# Design review of a minibinder against an archaeal EVE domain-containing protein

The target is an EVE domain-containing protein from Archaea.

Target sequence: MRYFVLNTDKRYVPGAEEAMIKNKKASAYGSRAHQIDRLRENDRIFLYSNERGIIVRGTAKGKFKEKEFTDKFHDVYDEHYMELKNFENISYNPITHEELKNITGITPSQTLIQLPDEKVAEEIWGAFSGRTK

Starting binder sequence: MSISEQFRKRNREFTKWLKEEKPEAYERLEKAFKENPNLGLVYYDDDDDGDSQLYFYDDAEELLSMTEEEILKKALKLIQ

Predicted complex (target, then binder):
């Protein structure tokens, strides 16, 4: 089982994180859009917010897709995205930056990082059950 | 041509160049990236020939600005 952490990078694309949550997808934009192309059906994906930590988990559904995303300032981005099934949102009680670093030793500074330790990643995946409402 | 299409084209061209001109380096890089997927990207999807593409940069614009020799030099440095 592969586990990924996607950094939503909301400072570069206004409204991107909100759109990912609203539409239940993992997205990347512009010159980093191709990072989504690494994802395969049934991959497990965490969305990571720089301000909050891990806020979402989901399972990749099908193949990635391409579209244009237009922000509120009329800037247009190439978007690659993966639709997510089993989508769970813990934004009100996130797995914080500090918790993730303590568990994995990783700070998600890249757009998309595969977690190298599957057992540790499964612990993070399971932790959502205690945080959802 | 979108930046994503340019990136895919450059990766196909680089992979072809690497296999033809530097086959021993290709084998080293492929093995290293399979063993550590966060060093770069291995892209197997949607290629009729089954060729992998080496993605070792987060930013496609950086890759597009480099020559094949520059790409190879940086890739080999990553796997030292």
């Amino acid at each position: 089982m592969r586990y990924f952490v996607l950094n939503t990078d909301k400072r570069y694309v206004p409204g991107a994180e909100e759109a990912m949550i609203k539409n239940k997808k993992a997205s990347a934009y512009g010159s980093r859009a191709h990072q989504i192309d690494r994802l395969r059906e049934n991959d497990r994906i965490f969305l990571y917010s720089n301000e909050r930590g891990i806020i979402v988990r989901g399972t990749a559904k099908g193949k990635f897709k391409e579209k244009e995303f237009t922000d509120k300032f009329h800037d247009v981005y190439d978007e690659h995205y993966m639709e997510l099934k089993n989508f769970e949102n813990i934004s009100y009680n996130p797995i914080t930056h500090e918790e993730l670093k303590n568990i994995t030793g990783i700070t998600p500074s890249q757009t998309l990082i595969q977690l190298p330790d599957e057992k540790v990643a499964e612990e993070i995946w399971g932790a959502f059950s205690g945080r959802t409402k | 041509m979108s930046i994503s299409e340019q990136f895919r084209k450059r990766n196909r061209e680089f992979t072809k160049w690497l296999k033809e001109e530097k086959p021993e380096a290709y084998e080293r890089l492929e093995k290293a990236f399979k063993e550590n997927p966060n060093l770069g990207l291995v892209y197997y999807d949607d290629d009729d020939d089954g060729d992998s593409q080496l993605y070792f940069y987060d930013d496609a614009e950086e890759l597009l600005s480099m020559t094949e020799e520059e790409i190879l030099k940086k890739a080999l440095k990553l796997i030292q």

All structures and effects described here are computed from models of the complex, and none is measured.

1. The first variant is E30K/N38S/Y57F, with position 30 in the binder's second helix and the other two in loops. The starting design cannot be placed reliably on the target, so the old residues have no contacts to report. The variant's affinity is estimated to be far higher, and all three substitutions are carried forward. In the pose that emerges, S38 lies against target P116, the backbone of F57 hydrogen bonds to target H34 and Q35, and K30 has no lasting contact. A smaller residue at 38 or the loss of a hydroxyl at 57 may help the loops settle, but the gain cannot be assigned to any one change.

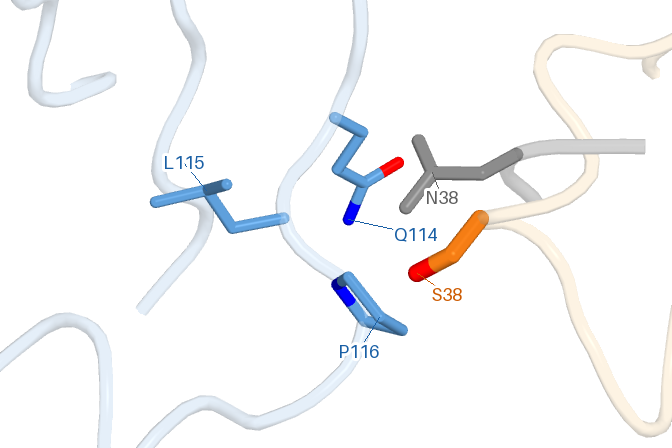
Binder substitution N38S near target Q114, L115 and P116, with the old binder laid onto the new pose, the old side chain in gray, the new one in orange and target residues in blue. Only one of the repeated predictions is pictured each time, with dashes for its possible hydrogen bonds; the text counts only contacts that most of the models share.

2. In F7Y/P37A/A60V, F7 of the binder's first helix rests on target H34, and loop residue P37 grazes target R38 and Q114. A60, in the third helix, shares a backbone-to-backbone hydrogen bond with target S31. The predicted effect on binding is strongly negative, and the variant is set aside. The model no longer finds a dependable pose. Valine may crowd the close backbone approach at S31, alanine may loosen the loop, or the added hydroxyl at 7 may fit poorly. These possibilities are not separated.

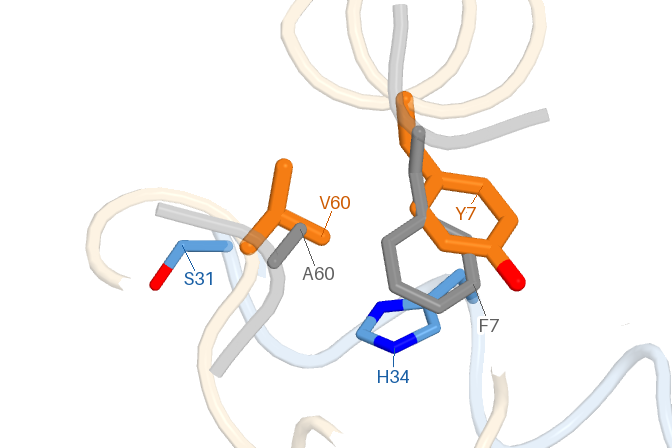
Binder substitutions A60V and F7Y, with target S31 and H34.

3. D58Q/E61D alters two acidic binder residues. D58, in a loop, forms a salt bridge with target R32, sits against target Q110 and T111, and hydrogen bonds to T111, including its backbone. E61, in the third helix, leans on target S31. The variant is modelled as a much worse binder than the best design so far, with no reliable placement. Glutamine is longer than aspartate and uncharged, so disruption around R32 and T111 is a likely cause, though shortening residue 61 may contribute.

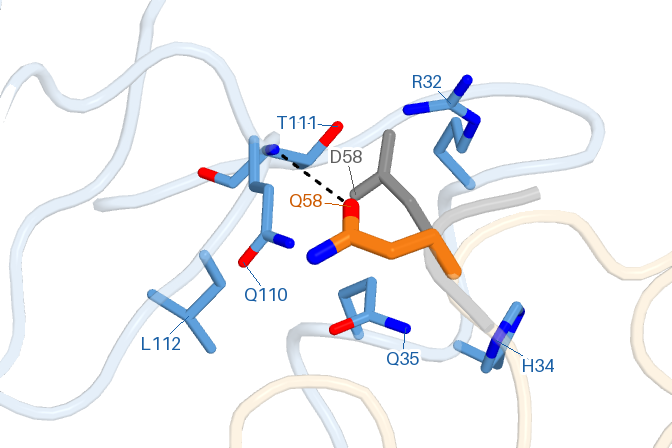
Binder substitution D58Q, with target R32, H34, Q35, Q110, T111 and L112.

4. P37E/S38D/D58N changes the binder loop residues that brush target R38 and Q114 (P37), touch target P116 (S38) and pair with target R32 (D58). With these substitutions, predicted binding appears greatly diminished, and the pose becomes uncertain. Asparagine keeps roughly the shape of aspartate but cannot form a salt bridge, which suggests that the charge at 58 matters. The two new acids at 37 and 38 could also be responsible.

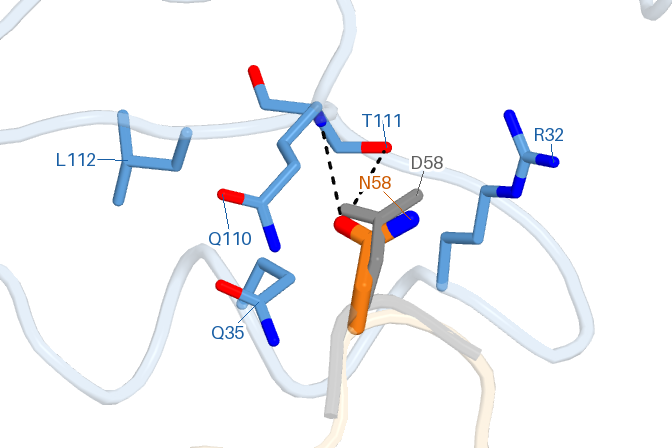
Binder substitution D58N, with target R32, Q35, Q110, T111 and L112.

5. D58M replaces only the binder aspartate that engages target R32, Q110 and T111. It is predicted to weaken binding greatly, leaving no trustworthy pose. This variant shows that a change at 58 is enough to undo the modelled complex. Methionine, glutamine and asparagine all lack the carboxylate, so the simplest inference is that this site wants a negative group able to pair with the arginine while accepting hydrogen bonds from T111.

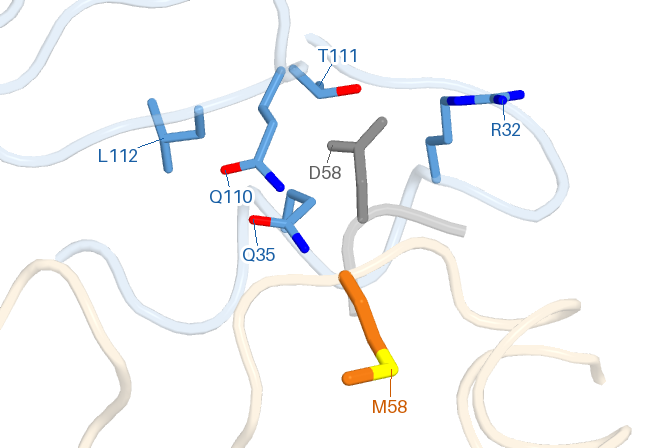
Binder substitution D58M laid onto the earlier design's pose, with target R32, Q35, Q110, T111 and L112.

6. R10Q/Q53H/E68P involves the binder's first helix, a loop and the fourth helix, respectively. None of the old residues stays in contact with the target. The variant's affinity is estimated to be lower than that of the best design so far. The new residues make no lasting contact either, so the interface does not explain the loss. An effect on the binder's own fold is possible, particularly from a proline in a helix.

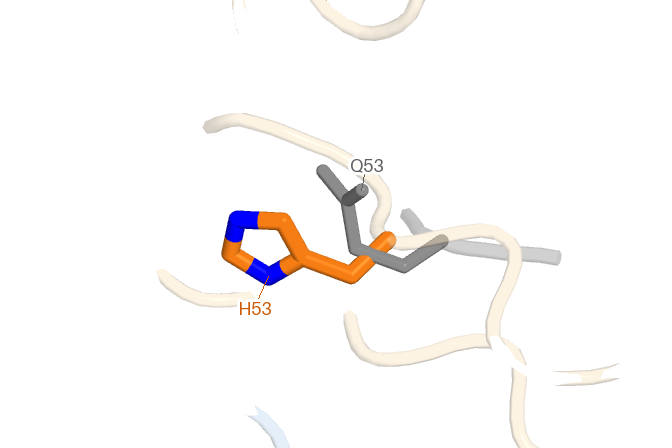
Binder substitution Q53H, with no target residue close enough to be drawn.

7. N11D puts a negative charge in the binder's first helix, where N11 has no regular contact with the target. The computed effect on binding is negative. D11 also stays clear of the target, and the contacts offer no explanation for the decline.

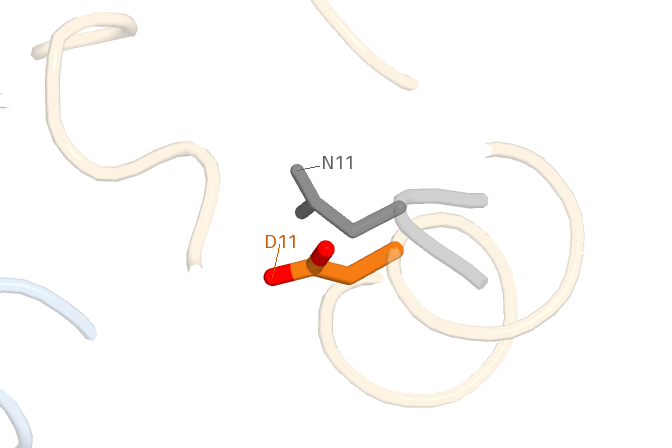
Binder substitution N11D, with no target residue near enough to be shown.

8. Y43H exchanges a binder loop tyrosine, which has no persistent target contact, for a smaller and more polar ring. The variant is predicted to be a worse binder than the best design so far. H43 now lies against target R38, and binder R8 gains a salt bridge with target E66, but binder Y55 loses its packing on target H34 and Q35. The interface seems to rearrange, with the new contacts failing to make up for those of Y55.

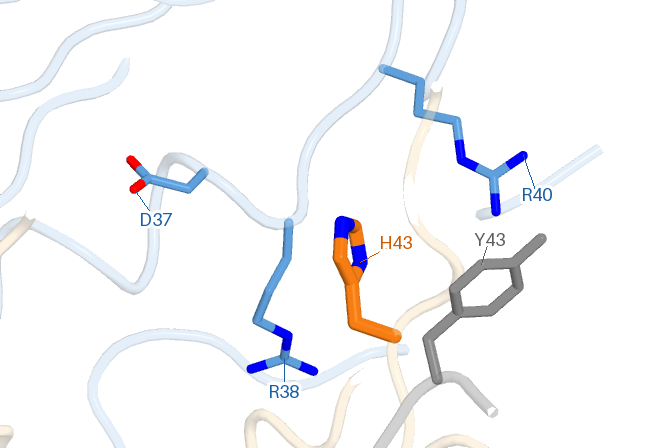
Binder substitution Y43H, with target D37, R38 and R40.

9. S4I/G40A/A60G changes three small binder residues. S4, in the first helix, lightly touches target A33, H34 and H80, and loop residue G40 skims target R38. A60 makes the backbone hydrogen bond with target S31. In the presence of these substitutions, modelled binding appears sharply diminished, and no convincing pose remains. Isoleucine may be too bulky at 4, alanine may restrict the loop at 40, and glycine may destabilize the helix at 60. Any of these could account for the result.

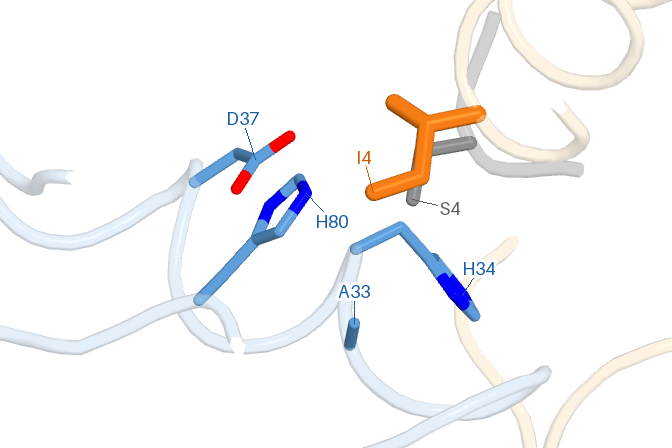
Binder substitution S4I superimposed on the earlier design's pose, with target A33, H34, D37 and H80.

10. Y55A removes a ring from a binder loop. Y55 lies across target H34, Q35 and R38, and its backbone hydrogen bonds to Q35. The substitution is predicted to weaken binding. A55 makes only glancing contact with Q35 and R38, and the backbone hydrogen bond is no longer seen. The broad tyrosine ring probably both covers this stretch of target helix and holds the loop in position, which a methyl group cannot do.

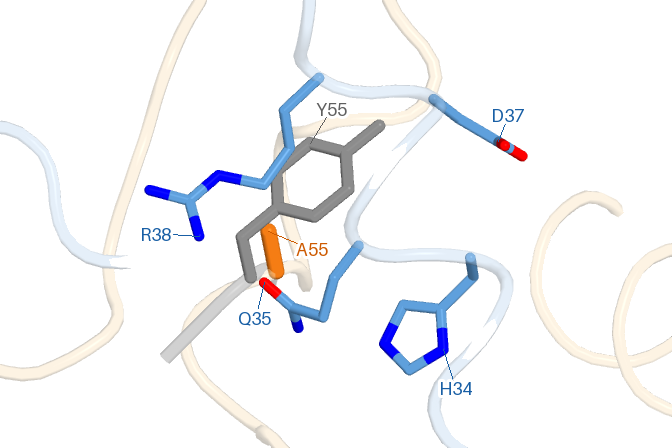
Binder substitution Y55A, with target H34, Q35, D37 and R38.

11. S38N/G50D restores the starting asparagine where binder S38 touches target P116, and adds an acid at a loop glycine with no stable target contact. Affinity is estimated to be lower than for the best design so far. N38 hydrogen bonds to the backbone of target Q114 instead of resting on P116, binder A60 gains packing on target S31, and D50 makes no lasting contact. Serine may suit position 38 better, or the loop may need the flexibility of G50. Since a pose survives, serine at 38 does not seem essential for docking.

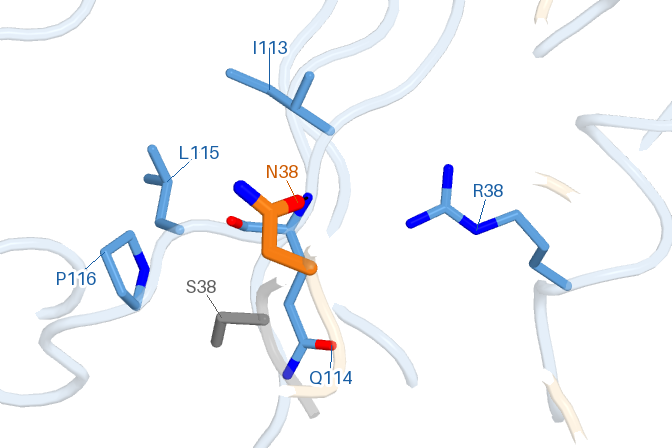
Binder substitution S38N, with target R38, I113, Q114, L115 and P116.

12. R8V/D58Q replaces two charged binder residues. R8, in the first helix, forms a salt bridge with target D37, while D58 pairs with target R32 and hydrogen bonds to target T111. The predicted effect on binding is strongly negative, and the binder cannot be placed with confidence. Neither new side chain can form a salt bridge. The result fits the other substitutions at 58, so it says little about the separate value of R8.

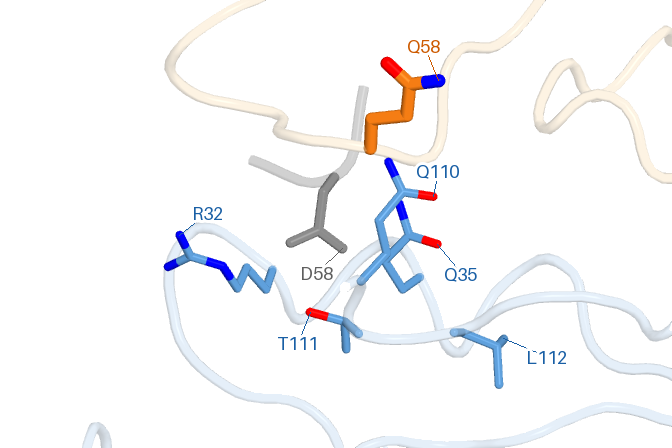
Binder substitution D58Q overlaid on the earlier design's pose, with target R32, Q35, Q110, T111 and L112.

13. F7W/S52L enlarges the binder ring that sits on target H34 and replaces a loop serine that has no consistent target contact. The variant is modelled as a much better binder than the best design so far, and both substitutions are kept. W7 still rests on H34, while L52 has no steady partner on the target. The backbone of binder F56 gains a hydrogen bond to target Q110 and that of D58 gains one to target Q35, while the F57 backbone loses its bond to H34. The larger indole may cover the histidine better, and leucine may help organize the nearby loop, but neither is tested alone. The earlier tyrosine at 7 came with other changes and does not rule out a benefit from a larger ring.

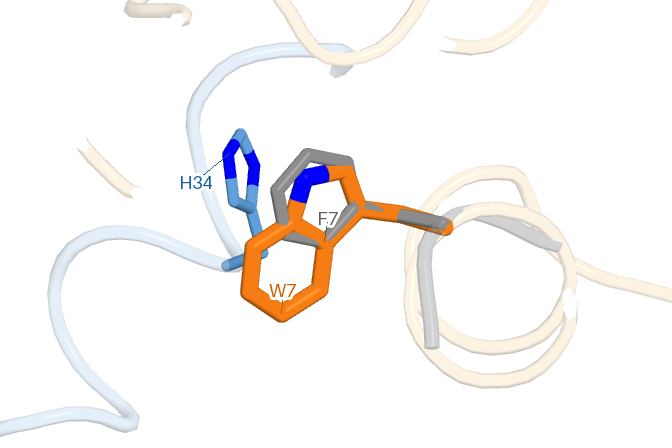
Binder substitution F7W, with target H34.

14. L41I moves the branch point of a hydrophobic side chain in a binder loop, where L41 has no sustained target contact. With this substitution, predicted binding appears enhanced, and it is carried forward. I41 has no sustained contact either, so the gain is not explained at the interface. Branching nearer the backbone may steady the loop.

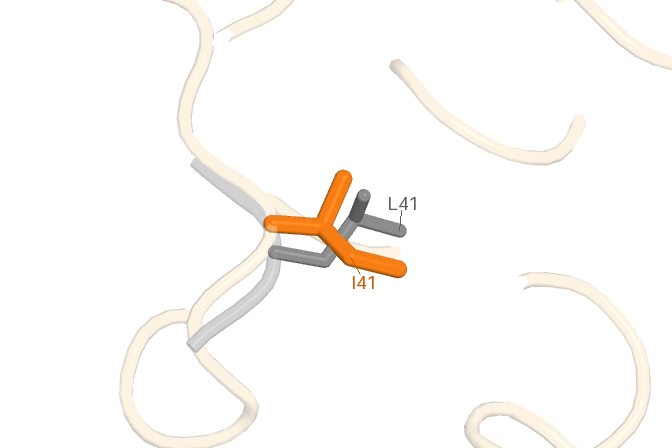
Binder substitution L41I, with no target residue close enough to appear.

15. In I3K/V42S, I3 of the binder's first helix lies against target S31, and loop residue V42 just reaches target R38. The pair is predicted to weaken binding. K3 keeps the contact with S31, S42 no longer holds any, and binder S4 gains a hydrogen bond to the backbone of target H34. Both changes give up hydrophobic side chains, and lysine brings positive charge toward a surface that already carries target R32. Either effect could outweigh the new hydrogen bond.

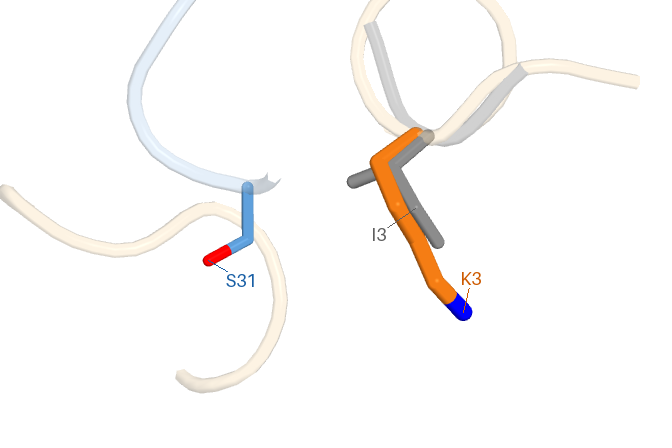
Binder substitution I3K, with target S31.

16. S4V places a branched hydrophobic residue in the binder's first helix, where S4 lightly touches target G30, A33, H34 and H80. Its affinity is estimated to be far lower than that of the best design so far. V4 grazes only A33 and H80, and binder S38 loses its packing on target Q114 and P116. A change so far from the substitution suggests that the binder shifts on the target. Together with the variant containing S4I, this points to a site that prefers a small, polar side chain.

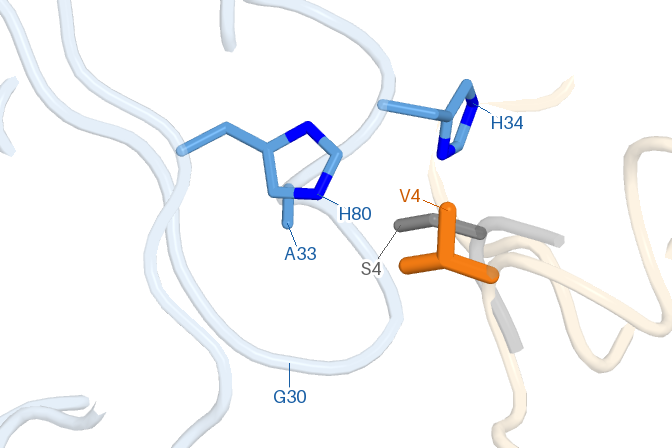
Binder substitution S4V, with target G30, A33, H34 and H80.

The best design overall is variant 14, which carries F7W/E30K/N38S/L41I/S52L/Y57F. It has a confidently modelled interface and is predicted to bind far better than the starting design.

Final binder sequence: MSISEQWRKRNREFTKWLKEEKPEAYERLKKAFKENPSLGIVYYDDDDDGDLQLYFFDDAEELLSMTEEEILKKALKLIQ

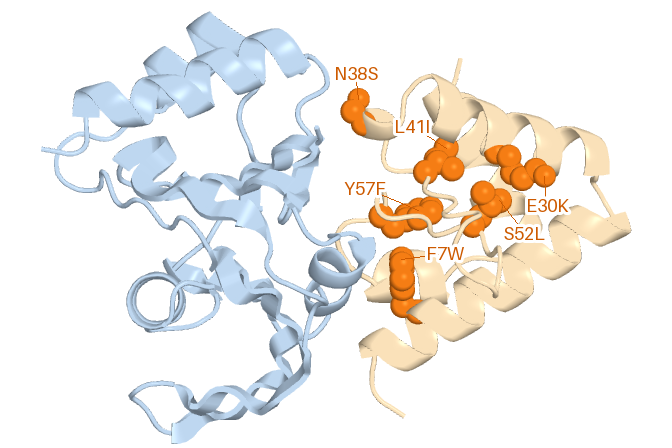
The whole final complex, with the target in pale blue, the binder in pale orange and the side chains that differ from the start as orange spheres.

The predictions favor a binder that covers the target from S31 to R38 and also reaches Q110 and T111. The clearest preference is for aspartate at binder position 58, paired with target R32 and hydrogen bonded to T111. Binder D59 adds a salt bridge to R32 and a hydrogen bond to S31, and the backbone of binder residues 55 to 58 bonds to target Q35 and Q110. Binder I3, A60 and E61 gather around target S31, although their substitutions are only tested in combination.

The models also favor aromatic side chains along the target helix, with binder W7 on H34 and Y55 across H34, Q35, D37 and R38. Binder Y44, which is never varied, packs against target R2, R38 and R40 and hydrogen bonds to R2 and the R38 backbone. Binder R8 supplies a positive partner for target D37, and the small S38 fits against target Q114 and P116.

The predictions argue against removing the charge at binder position 58, placing a branched hydrophobic residue at 4, or shrinking Y55 to alanine. Residues without steady target contacts also deserve care, since the models favor isoleucine over leucine at 41 and disfavor both N11D and Y43H.